# Side-chain swaps in a minibinder against a Gilvibacter DUF4252 protein

The target was a DUF4252 domain-containing protein from Gilvibacter, possibly a single domain of it, and the binder was a 66-residue, three-helix minibinder. No binding measurements entered this work: every structure and outcome was computed.

Target sequence: MRSILLLLFLVLGFTTSAQTEDELKALAISQAKIACEATENSDYETLFDYTMPEVLELMGGRQNALTMMRDTMKNMESNGVSITSSEVIEMTGFAFEQDQYRCVIKNKVVVRMSPEQSTQSISHMFGIYNPELNRWYFIEGAQLNNEAVIGMILPDLKTALNIPPDERTMIDN

Starting binder: DVKILKEIYEIEKEEGTKVIAQIALGMFSKEIEKFFEKNADTDEADEEDEEKIIQKLLLVVALSRA

A model of the two together, with the target as the first chain:
């Protein structure tokens, strides 16, 4: 009985302490899809589950961040501006850097600007895995070029992951 | 940290990646520019004023994902 318990402890320890890279990639894609679907549906509570807690705290806490986001988006909608589509295309990068799993996920966002025109953006999300919560946090990849923003929220970040520039096009409705 | 906040604002104004984030920045621009005007000669602003500007800039950063 004691030897069986030690074996069970060893097996549980291995299965709980190690995830394969394939499992982490699948989780990142799944959670990015949840975040994109939340954005498309104006579900900012779910979106903020995939935002770094440090960012939410700097925004005055989760509740203040939600209030600000909802008020801002309501104002834009009253002027005919809304997000009509947000979708994951594919993962384009995955690495272990500075003792963290990180990824790059390509996505597409469509914003209705007027009855006549929308803007399509092809962009990239930068993901950081939190193993304590089994959760990926995402930030717009282009923000990694903003050293002042990175210095505030991700000090000492160094990454070799490739983050292509955003591609924006105007499309007719 | 007025200088850092001004750097973030100017970068987002000129190089913002998403149209929705640029529109949000435009909505906040009067308040942000008034803050910089009030603090033109110092890097140390009132803590409460600075926190409000940080909150708005980080909302713009968060909207860049949208």

The target's site combined methionine-rich helices (Met59, Met68, Met69, Met73, Met76), nonpolar strand residues (Ile83, Val111, Met113) and a polar region (Glu140, Gln143, Asp166, Arg168). Each mutant was made from, and compared with, the reference: the best design up to that point, initially the starting binder.

## Mutant 1: Gly16→Gln

Gly16→Gln was predicted to impair binding severely. In the binder's loop after helix 1, Gly16 had only grazed target Arg168. The mutant could not be placed reliably on the target, so its contacts offered no explanation.

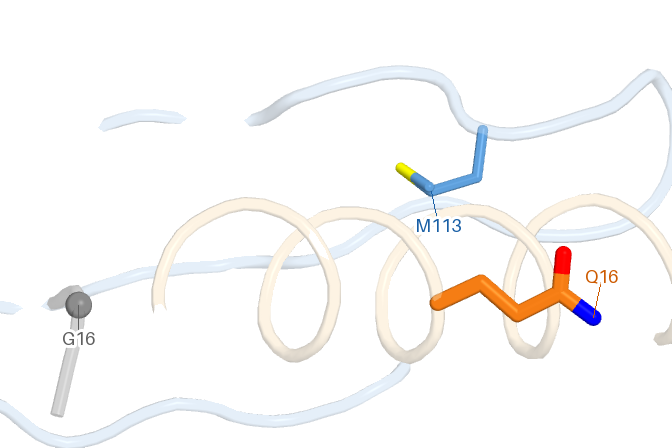
Gly16→Gln overlaid on the reference pose near target Met113, with the old side chain gray, the new one orange and target residues blue. The close-ups each come from a single predicted structure, whose polar contacts are dashed; some don't hold up in repeat predictions, and the text doesn't count them.

## Mutant 2: Lys18→Asn, Ile20→Met, Ile23→Met, Gln55→Met

These four swaps came out far behind in the prediction, with no dependable binding arrangement. Binder Lys18 had formed salt bridges with target Glu140 and Asp166, both helix 2 isoleucines had rested against target Met76, and binder Gln55 had hydrogen-bonded to target Asn64. Lost charge pairing or altered packing could have been responsible, but the swaps were not separated.

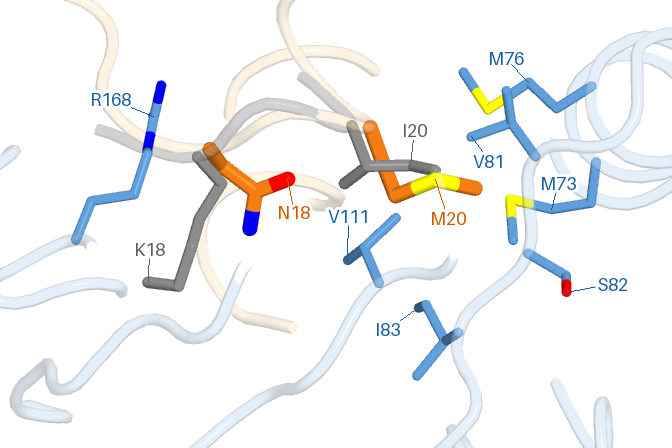
Ile20→Met and Lys18→Asn, with target Met73, Met76, Ile83, Val111 and Arg168.

## Mutant 3: Glu12→Asp

Glu12→Asp was predicted to destabilize the complex greatly. From binder helix 1, Glu12 had hydrogen-bonded to target Gln143 and Asn146. Aspartate kept the charge on a chain one carbon shorter, but the mutant's placement was too uncertain to show whether reach was the problem.

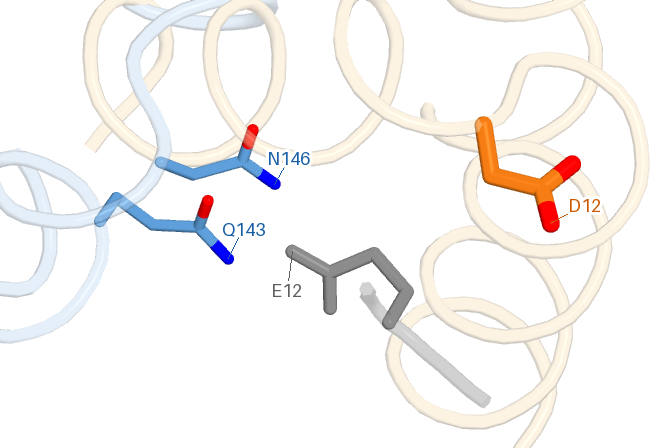
Glu12→Asp overlaid on the reference pose, beside target Gln143 and Asn146.

## Mutant 4: Ala24→Trp

With Ala24→Trp in helix 2, the binder was predicted to bind worse. Alanine had lightly brushed target Thr72 and Met76. Tryptophan settled against Thr72, while binder Met27 lost its hold on both residues, suggesting that the bulky ring displaced a neighbour's packing.

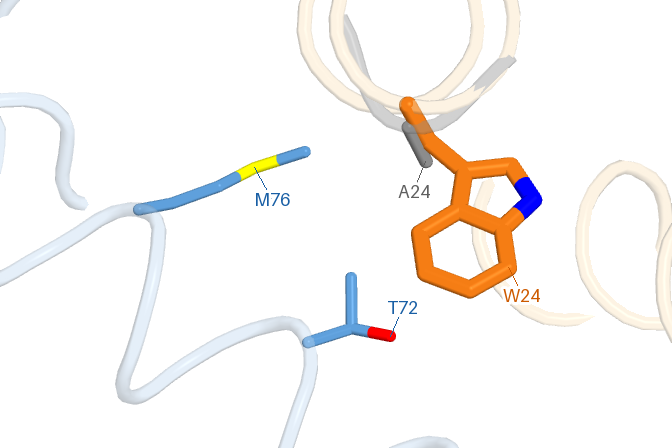
Ala24→Trp beside target Thr72 and Met76.

## Mutant 5: Val19→Pro

The predicted effect of Val19→Pro was positive, and this mutant became the reference. At the start of binder helix 2, proline kept valine's contacts with target Val111 and Met113 but not Thr119. Added contacts therefore did not explain the gain. Proline often suits a helix's first turn and may have steadied the backbone there.

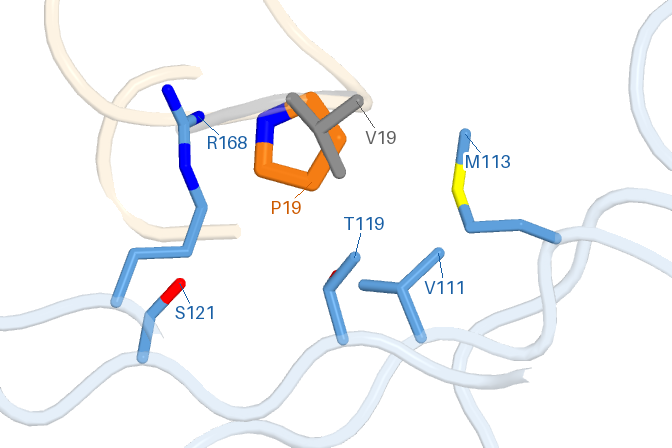
Val19→Pro among target Val111, Met113 and Thr119.

## Mutant 6: Leu58→Ile

Leu58→Ile, in binder helix 3, was predicted to improve binding greatly and was carried forward. Both side chains lay against the target's Leu58 and Met59, but isoleucine exchanged target Met152 for Val55. Binder Ile4 and Ile54 picked up Met152 instead. Branching closer to the backbone apparently let this whole nonpolar patch fit together more closely.

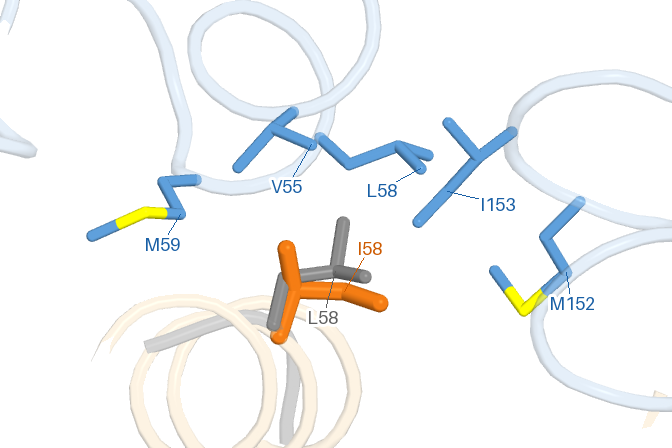
Binder Leu58→Ile with target Val55, Leu58, Met59 and Met152.

## Mutant 7: Ile8→Leu, Ile11→Ser, Ala45→Asp, Val61→Ile

This combination came out behind in the prediction. Binder Leu8 lost target Val149, and binder Ser11 replaced packing against target Asn146 with a hydrogen bond. The binder's Ile61 kept valine's partners, while its Asp45 made no lasting target contact. Thinner packing along helix 1 was a plausible cause, though no swap was isolated.

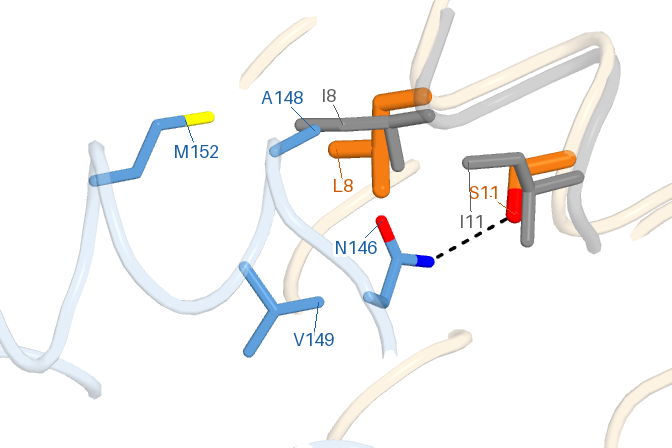
Ile8→Leu and Ile11→Ser facing target Asn146, Ala148, Val149 and Met152.

## Mutant 8: Ala66→Phe

Ala66→Phe left predicted binding essentially unchanged and was not kept. The binder's terminal alanine had touched target Ile83, and phenylalanine also reached Thr39, Leu47 and Val109. There was evidently room for a ring, although losses elsewhere, including binder Ile4 against target Met152, may have offset the added packing.

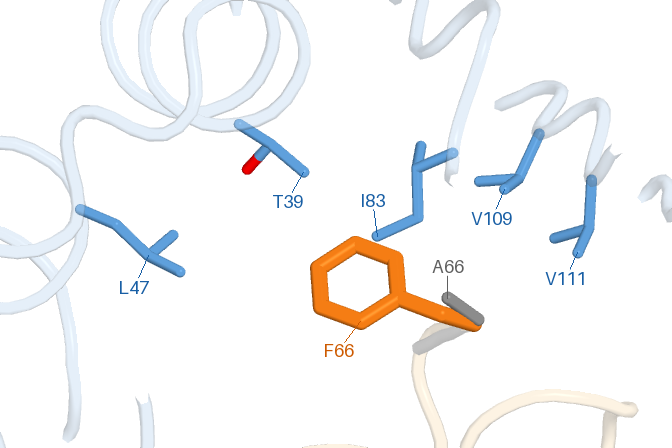
Ala66→Phe among target Thr39, Leu47, Ile83 and Val109.

## Mutant 9: Glu12→Gln, Lys18→Ser, Ile54→Val, Arg65→Asn

Together these swaps were predicted to impair binding. Binder Ser18 gave up lysine's salt bridges to target Glu140 and Asp166 and its hydrogen bond to Ser123. Binder Gln12 and Val54 retained their predecessors' partners, and Asn65 gained a hydrogen bond to the backbone of target Glu140. Losing the lysine seemed the likeliest cause, but was not tested alone.

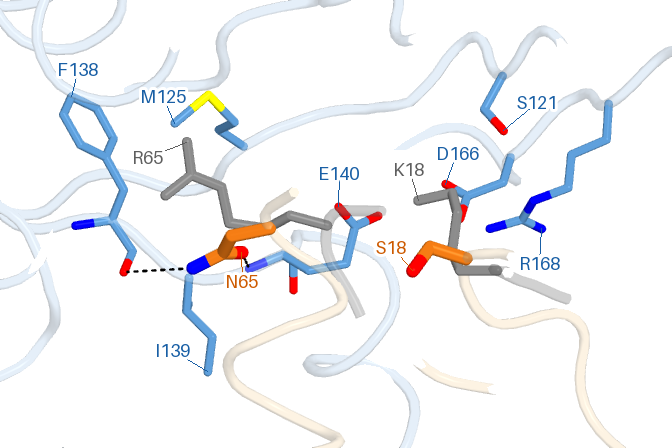
Arg65→Asn and Lys18→Ser with target Ser121, Ile139, Glu140, Asp166 and Arg168.

## Mutant 10: Asp1→Met

Asp1→Met had a negative predicted effect. The binder's first residue had made no stable target contact, and methionine merely skimmed target Met152. Binder Leu59 regained contact with target Thr72, but neither change accounted for the result.

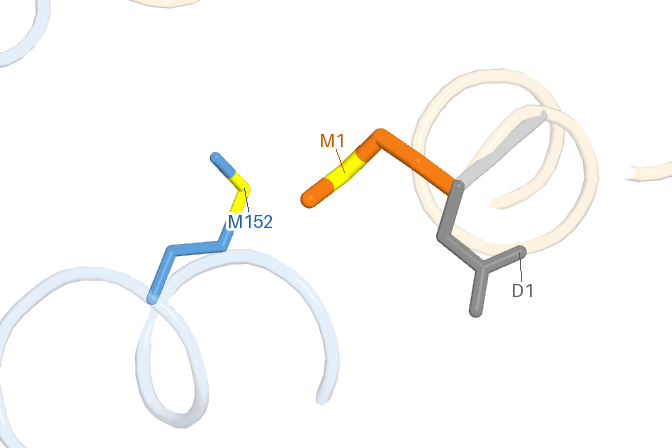
Asp1→Met near target Met152.

## Mutant 11: Asp1→Met, Gly16→Leu, Arg65→Phe, Ala66→Phe

This set was predicted to stabilize the complex, and all four swaps entered the reference. Where binder Arg65 had made only glancing contacts, Phe65 lay against target Thr39, Leu47 and Met125. Binder Phe66 extended beyond target Ile83 to Thr39, Tyr44, Leu47, Met69 and Met73. Binder Met1 had no steady partner, and Leu16 just grazed target Gln143.

The paired rings may have filled this largely nonpolar pocket well enough to outweigh lost polar contacts, including binder Lys18's salt bridge to target Asp166. No single swap could be credited, however. Alone, Ala66→Phe had been neutral and Asp1→Met unfavourable.

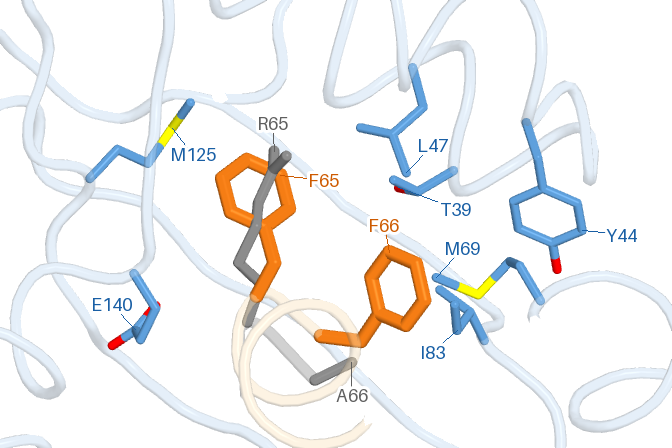
Arg65→Phe and Ala66→Phe among target Thr39, Tyr44, Leu47, Met69, Ile83 and Met125.

## Mutant 12: Phe65→Leu

Phe65→Leu came out level in the prediction, so the reference stood. At the end of binder helix 3, leucine kept target Met125, let go of Thr39 and Leu47, and leaned on Glu140. An aromatic ring seemed dispensable at this position.

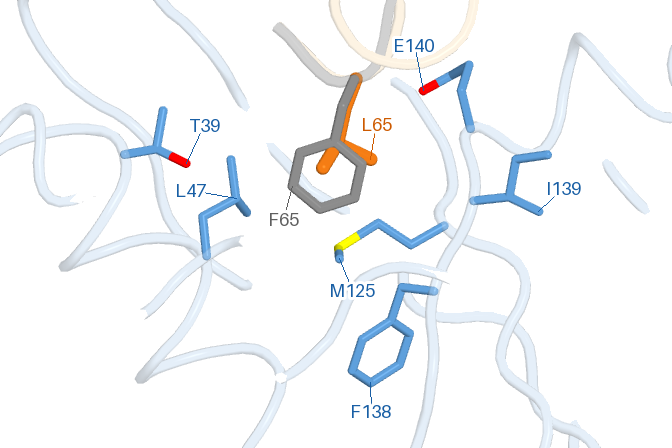
Phe65→Leu with target Thr39, Leu47, Met125 and Glu140.

## Mutant 13: Phe66→Leu

With Phe66→Leu, the binder was predicted to bind about as well as the reference, which stayed in place. Leucine held target Thr39, Met73 and Ile83 but no longer reached Tyr44, Leu47 or Met69. Binder Phe65 traded target Thr39 for Phe138 and Ile139, perhaps compensating for its smaller neighbour.

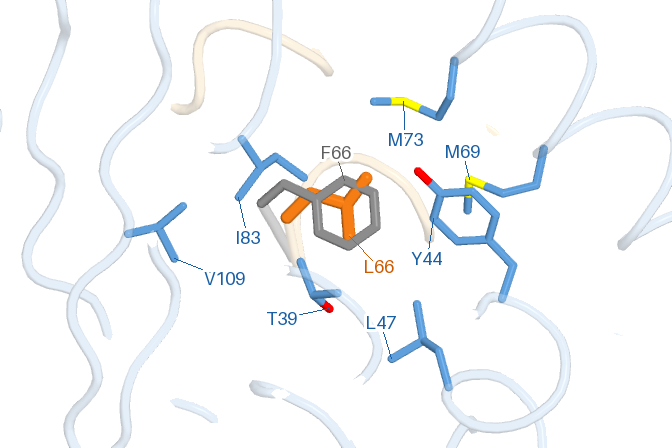
Phe66→Leu with target Thr39, Tyr44, Leu47, Met69, Met73 and Ile83.

## Mutant 14: Glu7→Lys, Leu63→Gln, Ser64→Thr, Phe65→Gln

The predicted effect of these swaps was strongly negative. Binder Lys7 lost target Ala148, and the end of helix 3 changed partners. Gln63 moved from target Met69 to Thr51 and Val55, while binder Thr64 took up Met69 and lost serine's hydrogen bond to target Gln143. Binder Gln65 left the pocket for target Glu140 and Gln143.

Binder Ile20 also came away from target Met73 and Ile83. Putting polar amides in place of nonpolar side chains may have reoriented the helix end, although the individual contributions remained unknown.

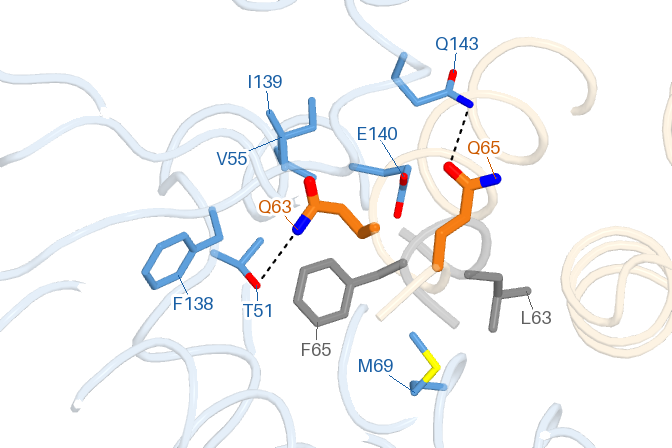
Phe65→Gln and Leu63→Gln with target Thr51, Val55, Met69, Glu140 and Gln143.

## Mutant 15: Glu7→Lys, Ile58→Ala, Ala62→Leu, Phe65→Arg

Predicted binding hardly changed with this set, and it was not adopted. Binder Ala58 lost target Val55 and Met59, while binder Leu62, a helical turn away, engaged target Phe48, Thr51, Val55 and Met69. Binder Lys7 kept target Ala148, and binder Arg65 lay along target Met125 and Glu140. Added bulk at position 62, together with regained polar contacts from binder Glu12 and Lys18, may have balanced the losses.

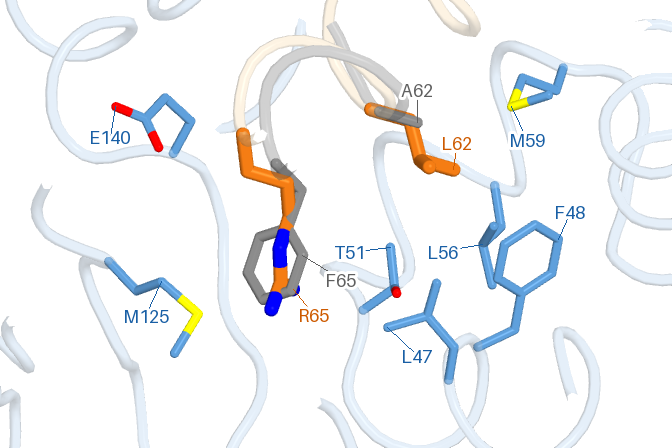
Phe65→Arg and Ala62→Leu with target Leu47, Phe48, Thr51, Met125 and Glu140.

## Mutant 16: Leu59→Gln

Leu59→Gln was predicted to destabilize the complex severely. From binder helix 3, leucine had nestled among target Met59, Met68 and Met69, whereas glutamine retained only Met68. The binder shifted, and helix 1 lost contacts with target Ala148 and Met152. A polar amide was probably a poor match for this methionine cluster.

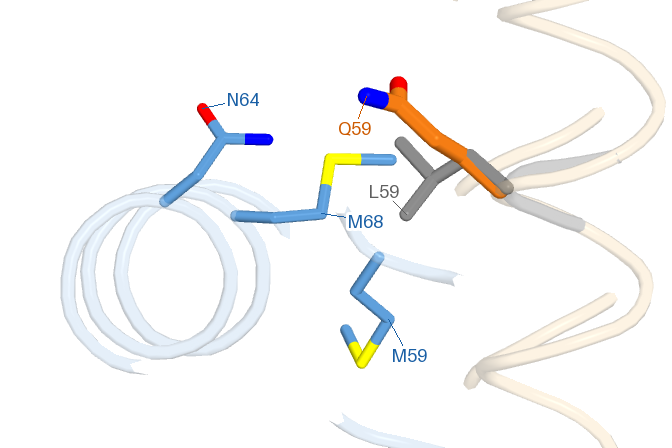
Leu59→Gln near target Met59, Asn64 and Met68, with the reference binder overlaid on the mutant's pose.

## Mutant 17: Ile8→Val

Ile8→Val was neutral in the prediction, and isoleucine was retained. On binder helix 1, valine still met target Ala148 and Val149 but fell short of Met152. That contact appeared expendable, perhaps because binder Ile4 and Ile54 also covered the methionine.

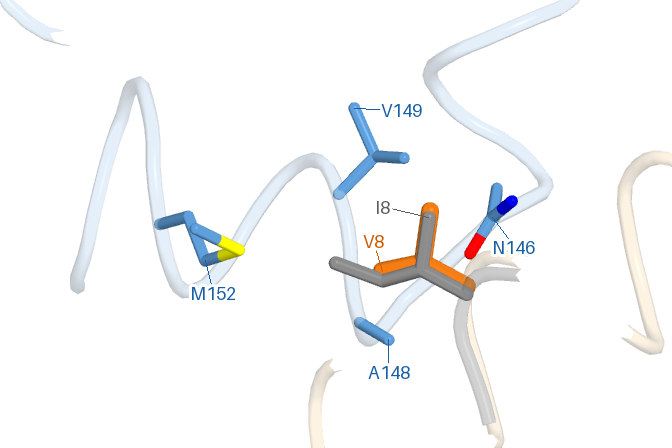
Ile8→Val facing target Ala148, Val149 and Met152.

## Mutant 18: Phe66→Ile

Phe66→Ile came out neither ahead nor behind in the prediction, leaving the reference unchanged. Like leucine at the binder's terminus, isoleucine kept target Thr39, Met73 and Ile83 and gave up Tyr44, Leu47 and Met69. Binder Phe65 again moved toward target Phe138 and Ile139. The pocket seemed to accept several nonpolar shapes.

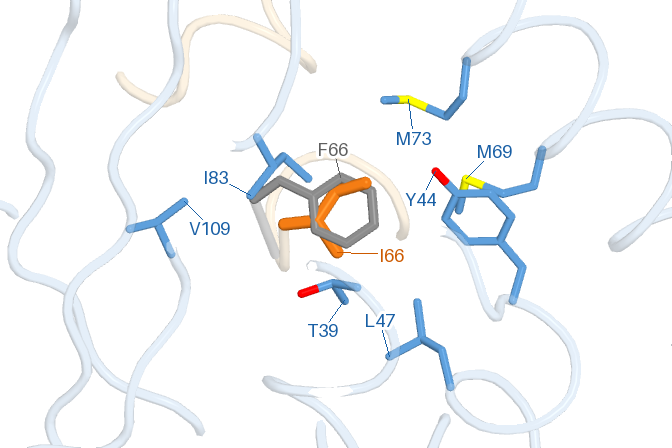
Phe66→Ile with target Thr39, Tyr44, Leu47, Met69, Met73 and Ile83.

## The final design

Mutant 11 was the best overall and was predicted to bind far better than the starting binder. It carried Asp1→Met, Gly16→Leu, Val19→Pro, Leu58→Ile, Arg65→Phe and Ala66→Phe.

Final binder: MVKILKEIYEIEKEELTKPIAQIALGMFSKEIEKFFEKNADTDEADEEDEEKIIQKLILVVALSFF

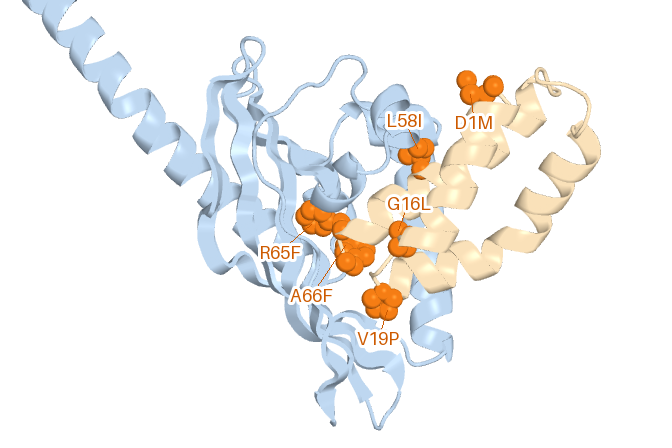
The final complex, with the target pale blue, the binder pale orange and side chains that differ from the start as orange spheres.

## What this target wants from a binder

The predictions favoured a closely fitted nonpolar face on helix 3, with binder Ile58 against target Val55, Leu58 and Met59, and binder Leu59 in the methionine cluster. On helix 2 they preferred proline to valine at position 19, while binder Ile20 and Ile23 covered the surface around target Met76. Helix 1 added packing on target Ala148 and Val149, with either isoleucine or valine at binder position 8.

The best design also placed binder positions 65 and 66 in the pocket around target Thr39, Ile83 and Met125. Phenylalanine was not essential at either: leucine served at 65, and leucine or isoleucine at 66. Even arginine at 65 was tolerated alongside other swaps. Polar contacts came from binder Thr17 to target Asp166 and Arg168, from binder Lys18 to target Ser123 and Glu140, and from binder Ser64 to target Gln143.

In the binder, the predictions argued against glutamine at 59 or 16, aspartate at 12, tryptophan at 24, and methionine at 1 as a lone swap. They also disfavoured combinations that removed Lys18, thinned helix 1 packing or put glutamine at both 63 and 65, though those effects could not be traced to individual swaps.